# Mutating a minibinder against a bacterial FHA domain

The target was a bacterial protein containing a forkhead-associated (FHA) domain. Its site lay mostly on strands and loops, where exposed hydrophobic side chains were bordered by polar and acidic ones.

Target sequence: MKRREETMPKLSISGDNGKNKEIPLPPQNFHIGRNEKNDLVLPDKTVSRQHARLLFNSDLHLWQIENLSTTNPVFHNDKQLVKPSLLFDQDVIEIGIYTLTFADDERLSDE

Starting binder, 80 residues: MITVEAFVKGNYLIVQIVDRNGDEYEYRIPISEDMVVSPELLNLIAQGIKLYLETSKDGGEVDDVEIRRIIRYYLRRYAR

Co-folded model of the target and the binder:
Amino acid sequence: MKRREETMPKLSISGDNGKNKEIPLPPQNFHIGRNEKNDLVLPDKTVSRQHARLLFNSDLHLWQIENLSTTNPVFHNDKQLVKPSLLFDQDVIEIGIYTLTFADDERLSDE
Amino acid sequence: MITVEAFVKGNYLIVQIVDRNGDEYEYRIPISEDMVVSPELLNLIAQGIKLYLETSKDGGEVDDVEIRRIIRYYLRRYAR
């Protein structure tokens, strides 16, 4: 296996119990919601069945977050998400009771 | 129409933006003498900023902090 994993971003999840969990993000679309078919399942009534999506733009090497819910908000760095927004290291996403941190450590891009 | 151009001048990366209202912004980012900023990297910077401005603006202003985050992201990952 090539050692390129230090450039793969992650989601860190903080729940209502103080539990922390890290989910790696391969360079593809990543779905978040209450429904078991999502890539990240957040099983709380405050989360829509298909709530949000992370999008990877392979041409520009950028991640975006998009709200898929018609009824429940997504917050990105304390602002309600209206259109897809770019994600960078340490950005904070709030979905229902959950707080997610996008980690994409720039320091791992060794010379 | 939003236009973004990026180029190197001396020891600086220059980013110039014209927003939908025709307002102009310029960023001068110091770069080291031995840093290689390729034409491909310049294009990524310009297009990444353009994507940001097209998707996150709803008639709002250019956010200097966010523009610099995009520039730094690309330079740290792809400059050589």

All structures and binding outcomes described here came from computational prediction, not measurement.

The binder initially presented two helices. Helix 1 met target Leu60, His61 and Leu86, while helix 2 covered target Leu62 and Phe88 and formed salt bridges with Asp91 and Asp104. Each round mutated the template, meaning the best binder so far, and was compared with it.

## 1. p.Thr55Val

Binder Thr55, in helix 1, only grazed target Gln64, Lys83 and Pro84. The mutation was predicted to be harmless but brought no gain, so the template stayed. Valine kept the same faint contacts, suggesting that the threonine hydroxyl contributed little at this stage.

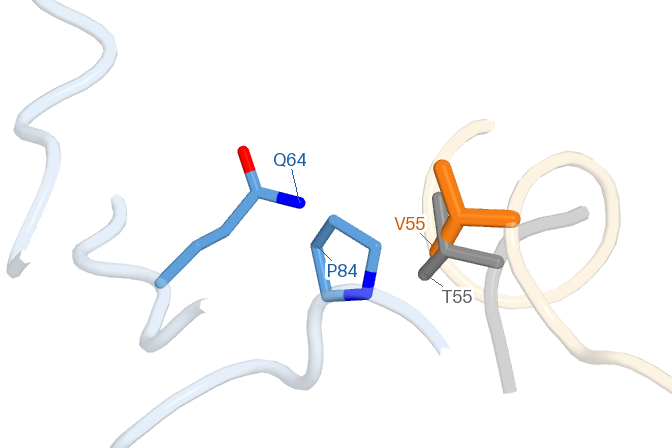
p.Thr55Val near target Gln64 and Pro84, with the old side chain gray, the new one orange and target residues blue. Each close-up shows one of several predicted models, with close polar atoms joined by dashes; the text goes by what most predictions agree on, which may be fewer bonds.

## 2. p.Leu51Phe

In helix 1, binder Leu51 rested against target Leu60. Phenylalanine was predicted to improve binding, and this variant became the template. The ring kept Leu60 and also reached target Leu62, Gln64 and Leu86, probably covering hydrophobic surface that leucine was too small to span. Binder Tyr73 gained packing against target His61, while binder Arg76 lost its contact with target Glu106.

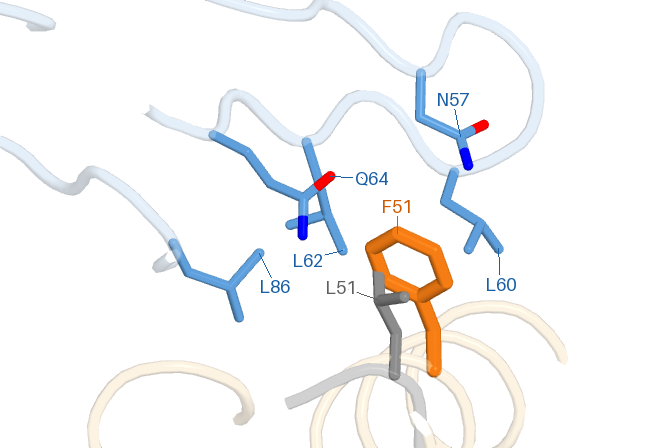
p.Leu51Phe with target Asn57, Leu60, Leu62, Gln64 and Leu86.

## 3. p.Phe51Leu/p.Lys57Ala/p.Tyr74Arg

Binder Phe51 spanned the target's leucine patch, and loop residue Lys57 brushed target Lys83. Tyr74, in helix 2, hydrogen-bonded to the target Leu60 backbone and lay against Leu60 and Leu62.

The combination was predicted to be severely harmful, leaving no reliable binding arrangement. Since the starting binder had docked with Leu51, that reversion seemed an insufficient explanation. A charged arginine in place of a ring among leucines was a plausible cause, though it was not tested alone.

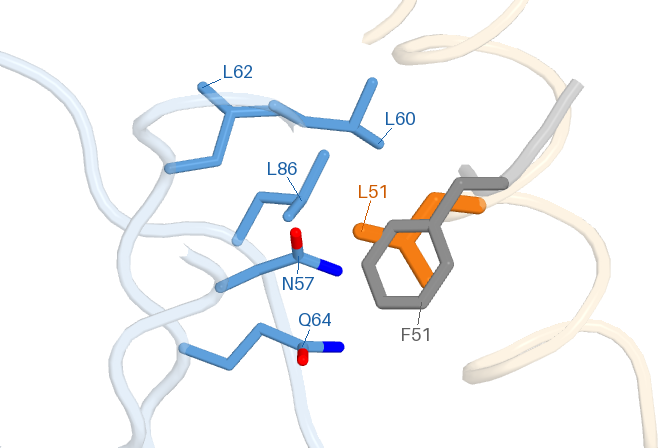
p.Phe51Leu with target Asn57, Leu60, Leu62, Gln64 and Leu86.

## 4. p.Gly48Val/p.Phe51Tyr/p.Ala79Leu

Binder Gly48, in helix 1, lay just within reach of target Leu60 and Leu62, which Phe51 also covered. Loop residue Ala79 skimmed target Leu108. Together the mutations were predicted to impair binding greatly, and the binder could not be placed with confidence. Valine may have crowded the helix face, or the tyrosine hydroxyl may have been buried without a partner; the effects could not be separated.

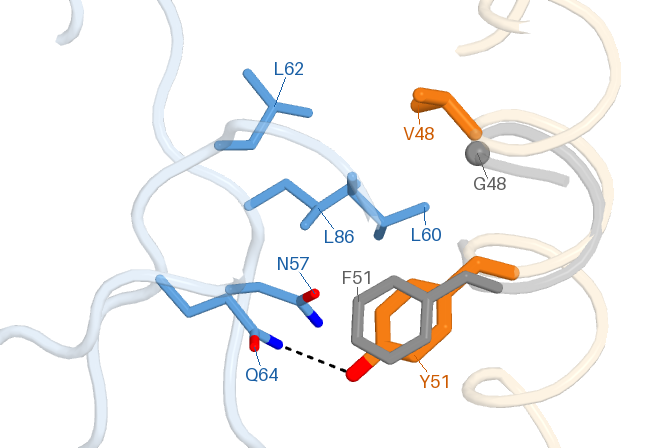
p.Phe51Tyr and p.Gly48Val with target Leu60, Leu62, Gln64 and Leu86.

## 5. p.Lys57Asp/p.Arg69Leu/p.Tyr78Leu

Binder Arg69, in helix 2, lay against target Phe88 and formed a salt bridge with Asp91. Binder Lys57 and Tyr78 had only glancing contacts, with target Lys83 and His61 respectively. This set was predicted to be harmful. Leu78 still grazed His61, but neither Asp57 nor Leu69 held a lasting contact. Losing both arginine interactions was the clearest change, although the other mutations may have contributed.

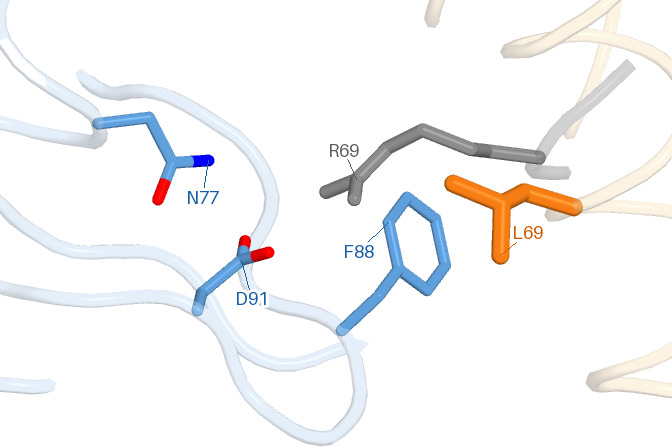
p.Arg69Leu with target Asn77, Phe88 and Asp91.

## 6. p.Thr55Asn

In the template, binder Thr55 lightly touched target Gln64 and Lys83. Asparagine was predicted to impair binding. It settled against Lys83 and the binder shifted, so that binder Tyr52 and Ile70 lost target Leu86 and binder Phe51 lost target Gln64. Given that valine had been tolerated, a compact, β-branched shape may have mattered more here than polarity.

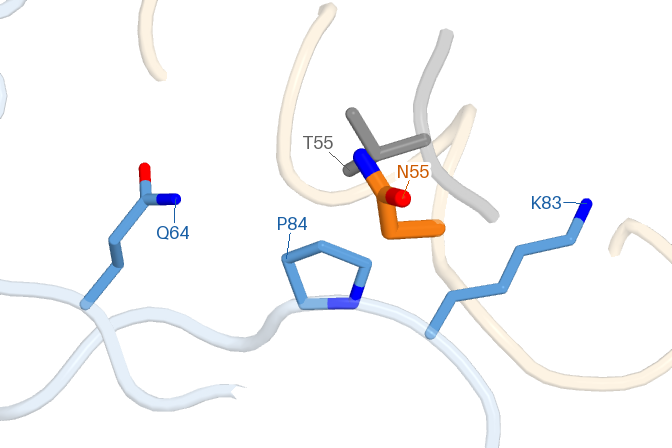
p.Thr55Asn with target Gln64, Lys83 and Pro84.

## 7. p.Arg69Leu/p.Ile70Val/p.Arg80Glu

Binder Arg69 engaged target Phe88 and Asp91, and its neighbour Ile70 sat against target Leu86 and Phe88. The terminal Arg80 hardly reached target Glu111. The prediction was that these mutations were harmful. Leu69 again had no stable partner, Val70 only skimmed Leu86 and Phe88, and Glu80 brushed target Met1 and Lys2. Shortening two adjacent side chains probably left Phe88 poorly covered.

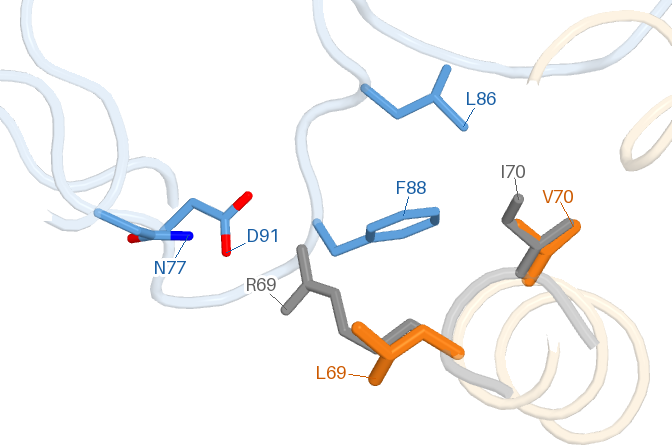
p.Arg69Leu and p.Ile70Val with target Asn77, Leu86, Phe88 and Asp91.

## 8. p.Tyr52Leu/p.Ile70Met/p.Arg77Tyr

Binder Tyr52, in helix 1, shared target Leu86 with Ile70, which also met Phe88. Arg77, in helix 2, formed a salt bridge with target Asp104. Binding was predicted to be impaired.

Leu52 kept Leu86, whereas Met70 kept only Phe88. Tyr77 lay against target Arg3 and Glu5 and made hydrogen bonds to the backbones of Arg4 and Asp104. The binder moved, and its Tyr73 lost packing against target His61 and Phe88. New contacts with the target's N-terminus apparently did not repay the central losses.

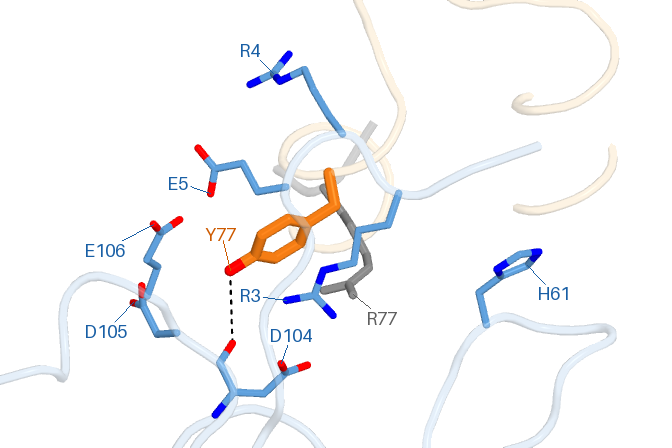
p.Arg77Tyr with target Arg3, Arg4, Glu5 and Asp104.

## 9. p.Ile70Val

Binder Ile70 bridged target Leu86 and Phe88. Trimming it by one carbon was predicted to be harmful. Valine scarcely reached either partner, and a new salt bridge from binder Arg77 to target Glu106 did not compensate. This single mutation suggested that the gap needed isoleucine's full reach.

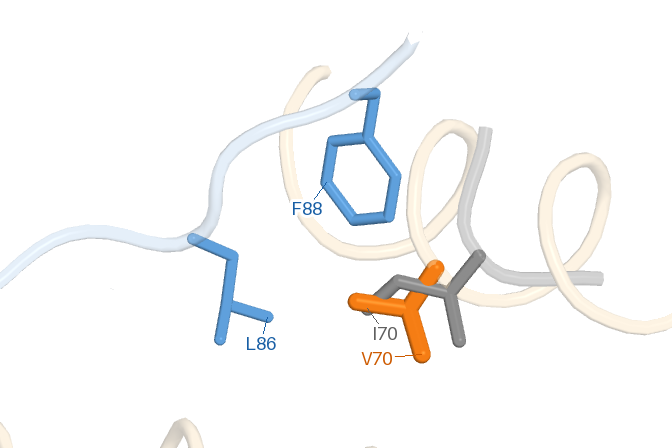
p.Ile70Val with target Leu86 and Phe88.

## 10. p.Arg69Glu/p.Tyr73Lys/p.Ala79Met

Binder Tyr73, in helix 2, hydrogen-bonded to the target His61 backbone and nestled among His61, Leu62, Phe88 and Glu106. Binder Arg69 paired with target Asp91, and Ala79 grazed target Leu108. The three mutations were predicted to be very harmful, and no credible complex emerged. Glutamate would have put a negative charge beside Asp91, and lysine would have replaced a well-connected ring with a flexible, charged chain. Either could have been damaging.

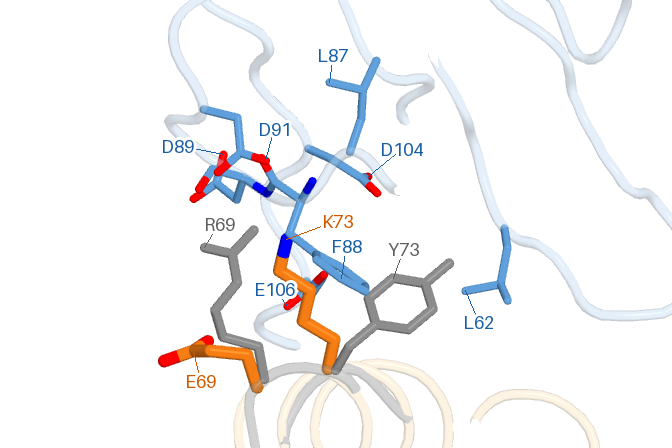
p.Tyr73Lys and p.Arg69Glu, laid onto the template's pose, with target Leu62, Phe88, Asp91 and Glu106.

## 11. p.Asp58Arg

Binder Asp58 sat in the loop after helix 1 and had no persistent target contact. Reversing its charge was predicted to impair binding. Arginine found no partner either, so the contacts did not explain the result.

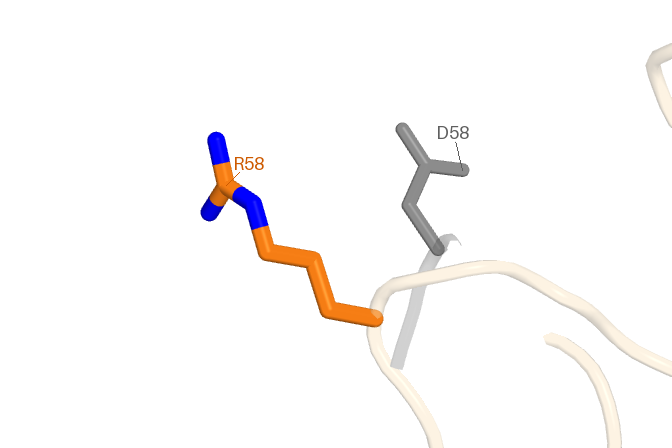
p.Asp58Arg, with no target residue close enough to draw.

## 12. p.Ile70Arg/p.Tyr74His/p.Arg76Asn

Binder Ile70 covered target Leu86 and Phe88, while Tyr74 covered target Leu60 and Leu62 and bonded to the Leu60 backbone. Arg76, also in helix 2, skirted target Glu106, Arg107 and Leu108. A large impairment of binding was predicted, with no dependable placement of the binder. Arginine would have brought charge into a hydrophobic contact, and histidine lacked tyrosine's reach, but no single mutation could be blamed.

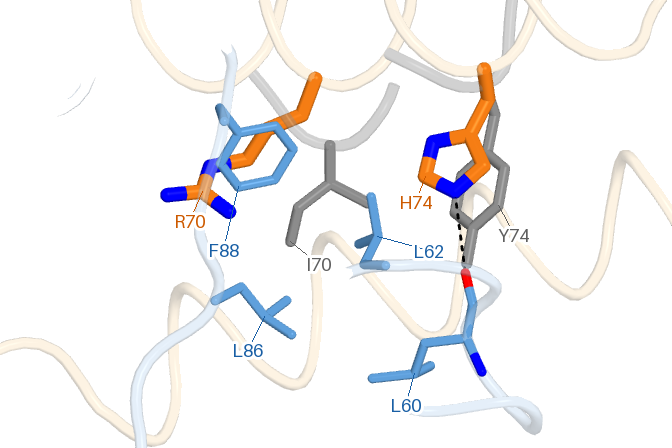
p.Tyr74His and p.Ile70Arg with target Leu60, Leu62, Leu86 and Phe88.

## 13. p.Ala79Glu

Near the binder's C-terminus, Ala79 made marginal contact with target Leu108. Glutamate was predicted to be harmful. It only brushed target Lys2, and binder Leu44 lost its packing against target Leu60. That distant loss may have mattered, though how it arose was unclear.

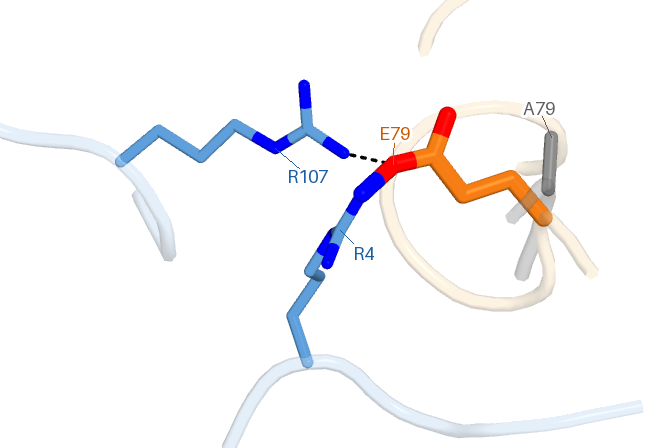
p.Ala79Glu with target Arg4 and Arg107.

## 14. p.Arg69Tyr

Binder Arg69 combined packing against target Phe88 with the salt bridge to Asp91. Tyrosine was predicted to impair binding severely. It kept Phe88 but lost the bridge, while binder Tyr73 gave up packing against target His61 and gained a hydrogen bond to Asp104. The positive charge probably mattered, but the Leu69 variants had also lacked it and suffered less, so the bulky ring may have added a cost of its own.

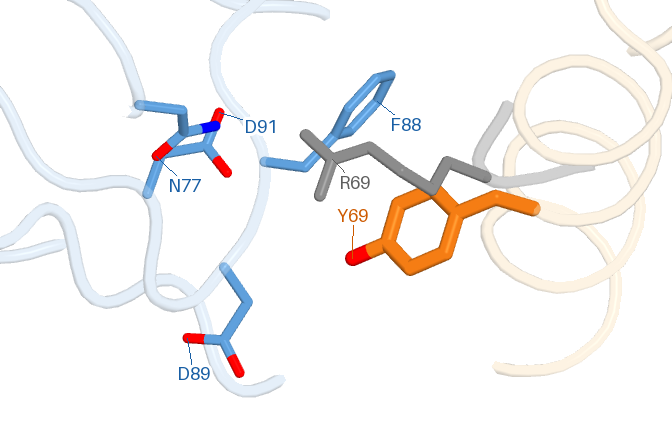
p.Arg69Tyr with target Asn77, Phe88, Asp89 and Asp91.

## 15. p.Tyr52Ile

Binder Tyr52 leaned on target Leu86. The change to isoleucine was predicted to be harmful. The Leu86 contact survived and binder Leu44 gained target His61, so no lost contact accounted for the outcome. A broad ring may have covered Leu86 better than either aliphatic replacement tried.

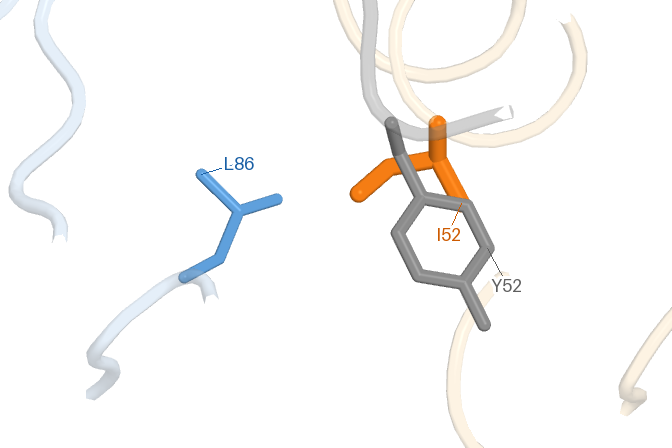
p.Tyr52Ile with target Leu86.

## 16. p.Arg77Glu

Binder Arg77 was salt-bridged to target Asp104. Reversing this charge was predicted to impair binding. Glu77 instead paired with target Arg3 and made a backbone hydrogen bond with Arg4. As in round 8, the binder shifted and its Tyr73 lost packing against target His61. Trading the acidic partner for the target's N-terminus appeared to disturb the main interface.

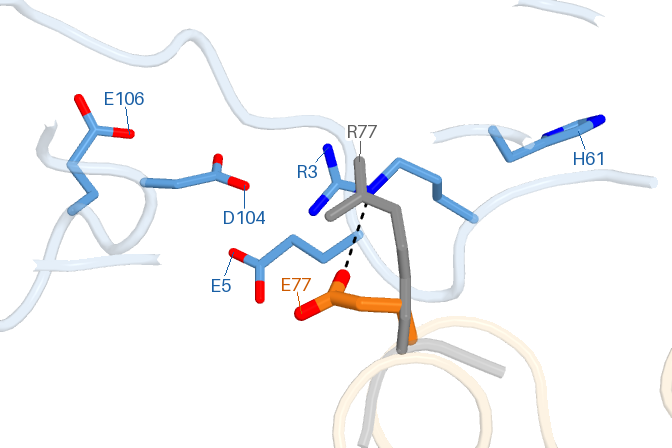
p.Arg77Glu with target Arg3, Glu5, His61, Asp104 and Glu106.

## 17. p.Asp34Ser/p.Lys57Ala/p.Asp58Arg

All three positions lay in binder loops. Asp34 and Asp58 had no lasting target contacts, and Lys57 grazed target Lys83. The combination was predicted to be helpful and became the template.

Ser34 remained without a partner and Arg58 brushed target Val82, but the Ala57 backbone hydrogen-bonded to target Lys83. Binder Ser56 gained hydrogen bonds to target Gln64 and the Pro84 backbone. Removing a lysine near another lysine may have let the loop approach. Still, the gain belonged to the set: p.Asp58Arg alone had been predicted to be harmful, and p.Lys57Ala had not rescued round 3.

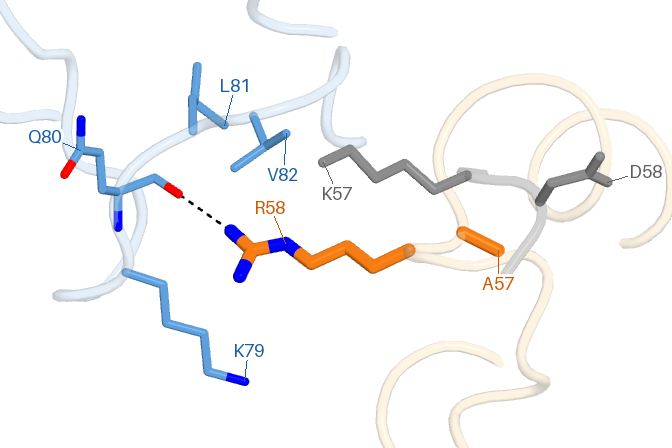
p.Lys57Ala and p.Asp58Arg, with the old binder laid onto the new pose, near target Lys79, Gln80, Leu81 and Val82.

## 18. p.Ser56Trp

At the end of helix 1, binder Ser56 hydrogen-bonded to target Gln64 and the Pro84 backbone. Tryptophan was predicted to be strongly harmful. It lay against target Lys83 and bonded to it through its own backbone, but both serine bonds vanished. So did the hydrogen bonds from binder Thr55 to target Gln64 and from binder Ala57 to target Lys83. The indole was probably too large for this close polar network.

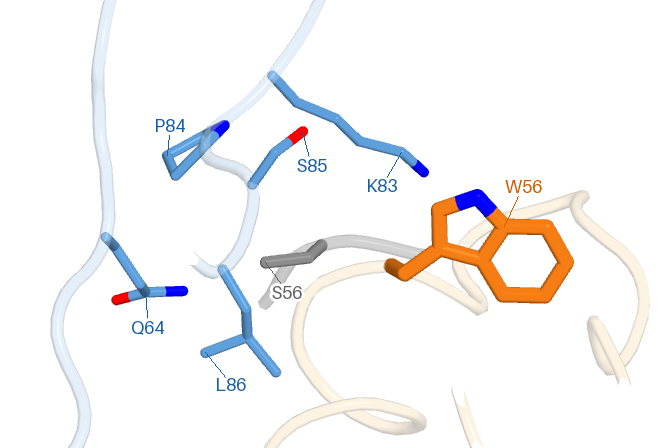
p.Ser56Trp with target Gln64, Lys83, Pro84, Ser85 and Leu86.

## The final design

The best design came from round 17 and carried p.Asp34Ser/p.Leu51Phe/p.Lys57Ala/p.Asp58Arg. It was predicted to bind far better than the starting binder, with a confidently modelled interface.

Final binder: MITVEAFVKGNYLIVQIVDRNGDEYEYRIPISESMVVSPELLNLIAQGIKFYLETSARGGEVDDVEIRRIIRYYLRRYAR

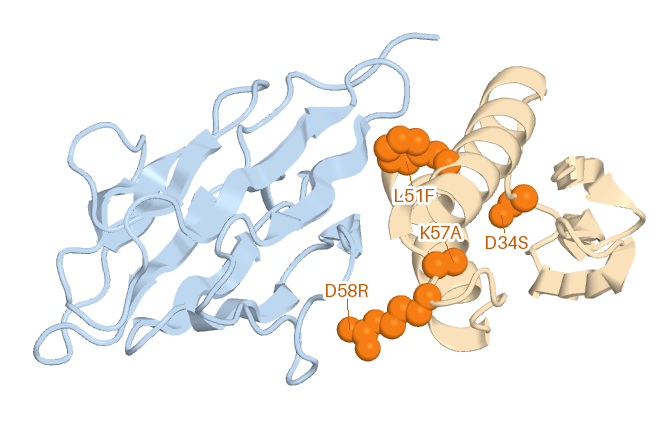
The final complex, with the target pale blue, the binder pale orange and side chains that differ from the start as orange spheres.

## What the predictions favored

The predictions favored close hydrophobic coverage of target Leu60, Leu62, Leu86 and Phe88. On the binder, that meant phenylalanine at 51, tyrosine at 52 and isoleucine at 70, supported by Leu44. Binder Tyr73 and Tyr74 added both packing and hydrogen bonds to the target backbone, although they were only ever replaced alongside other residues.

At the acidic border, arginine was preferred at binder positions 69 and 77. In the final model, binder Arg69 paired with target Asp91, binder Arg77 with target Glu6 and Glu106, and binder Arg76 with target Asp105. Near target Gln64, Lys83 and Pro84, the best arrangement used small binder residues, Thr55, Ser56 and Ala57, to form hydrogen bonds.

The changes to avoid were bulk at binder position 56, asparagine at 55, a shorter side chain at 70, loss of either arginine at 69 or 77, and probably any charge within the hydrophobic centre. New contacts with the target's N-terminus were not favored when they came at the expense of that centre.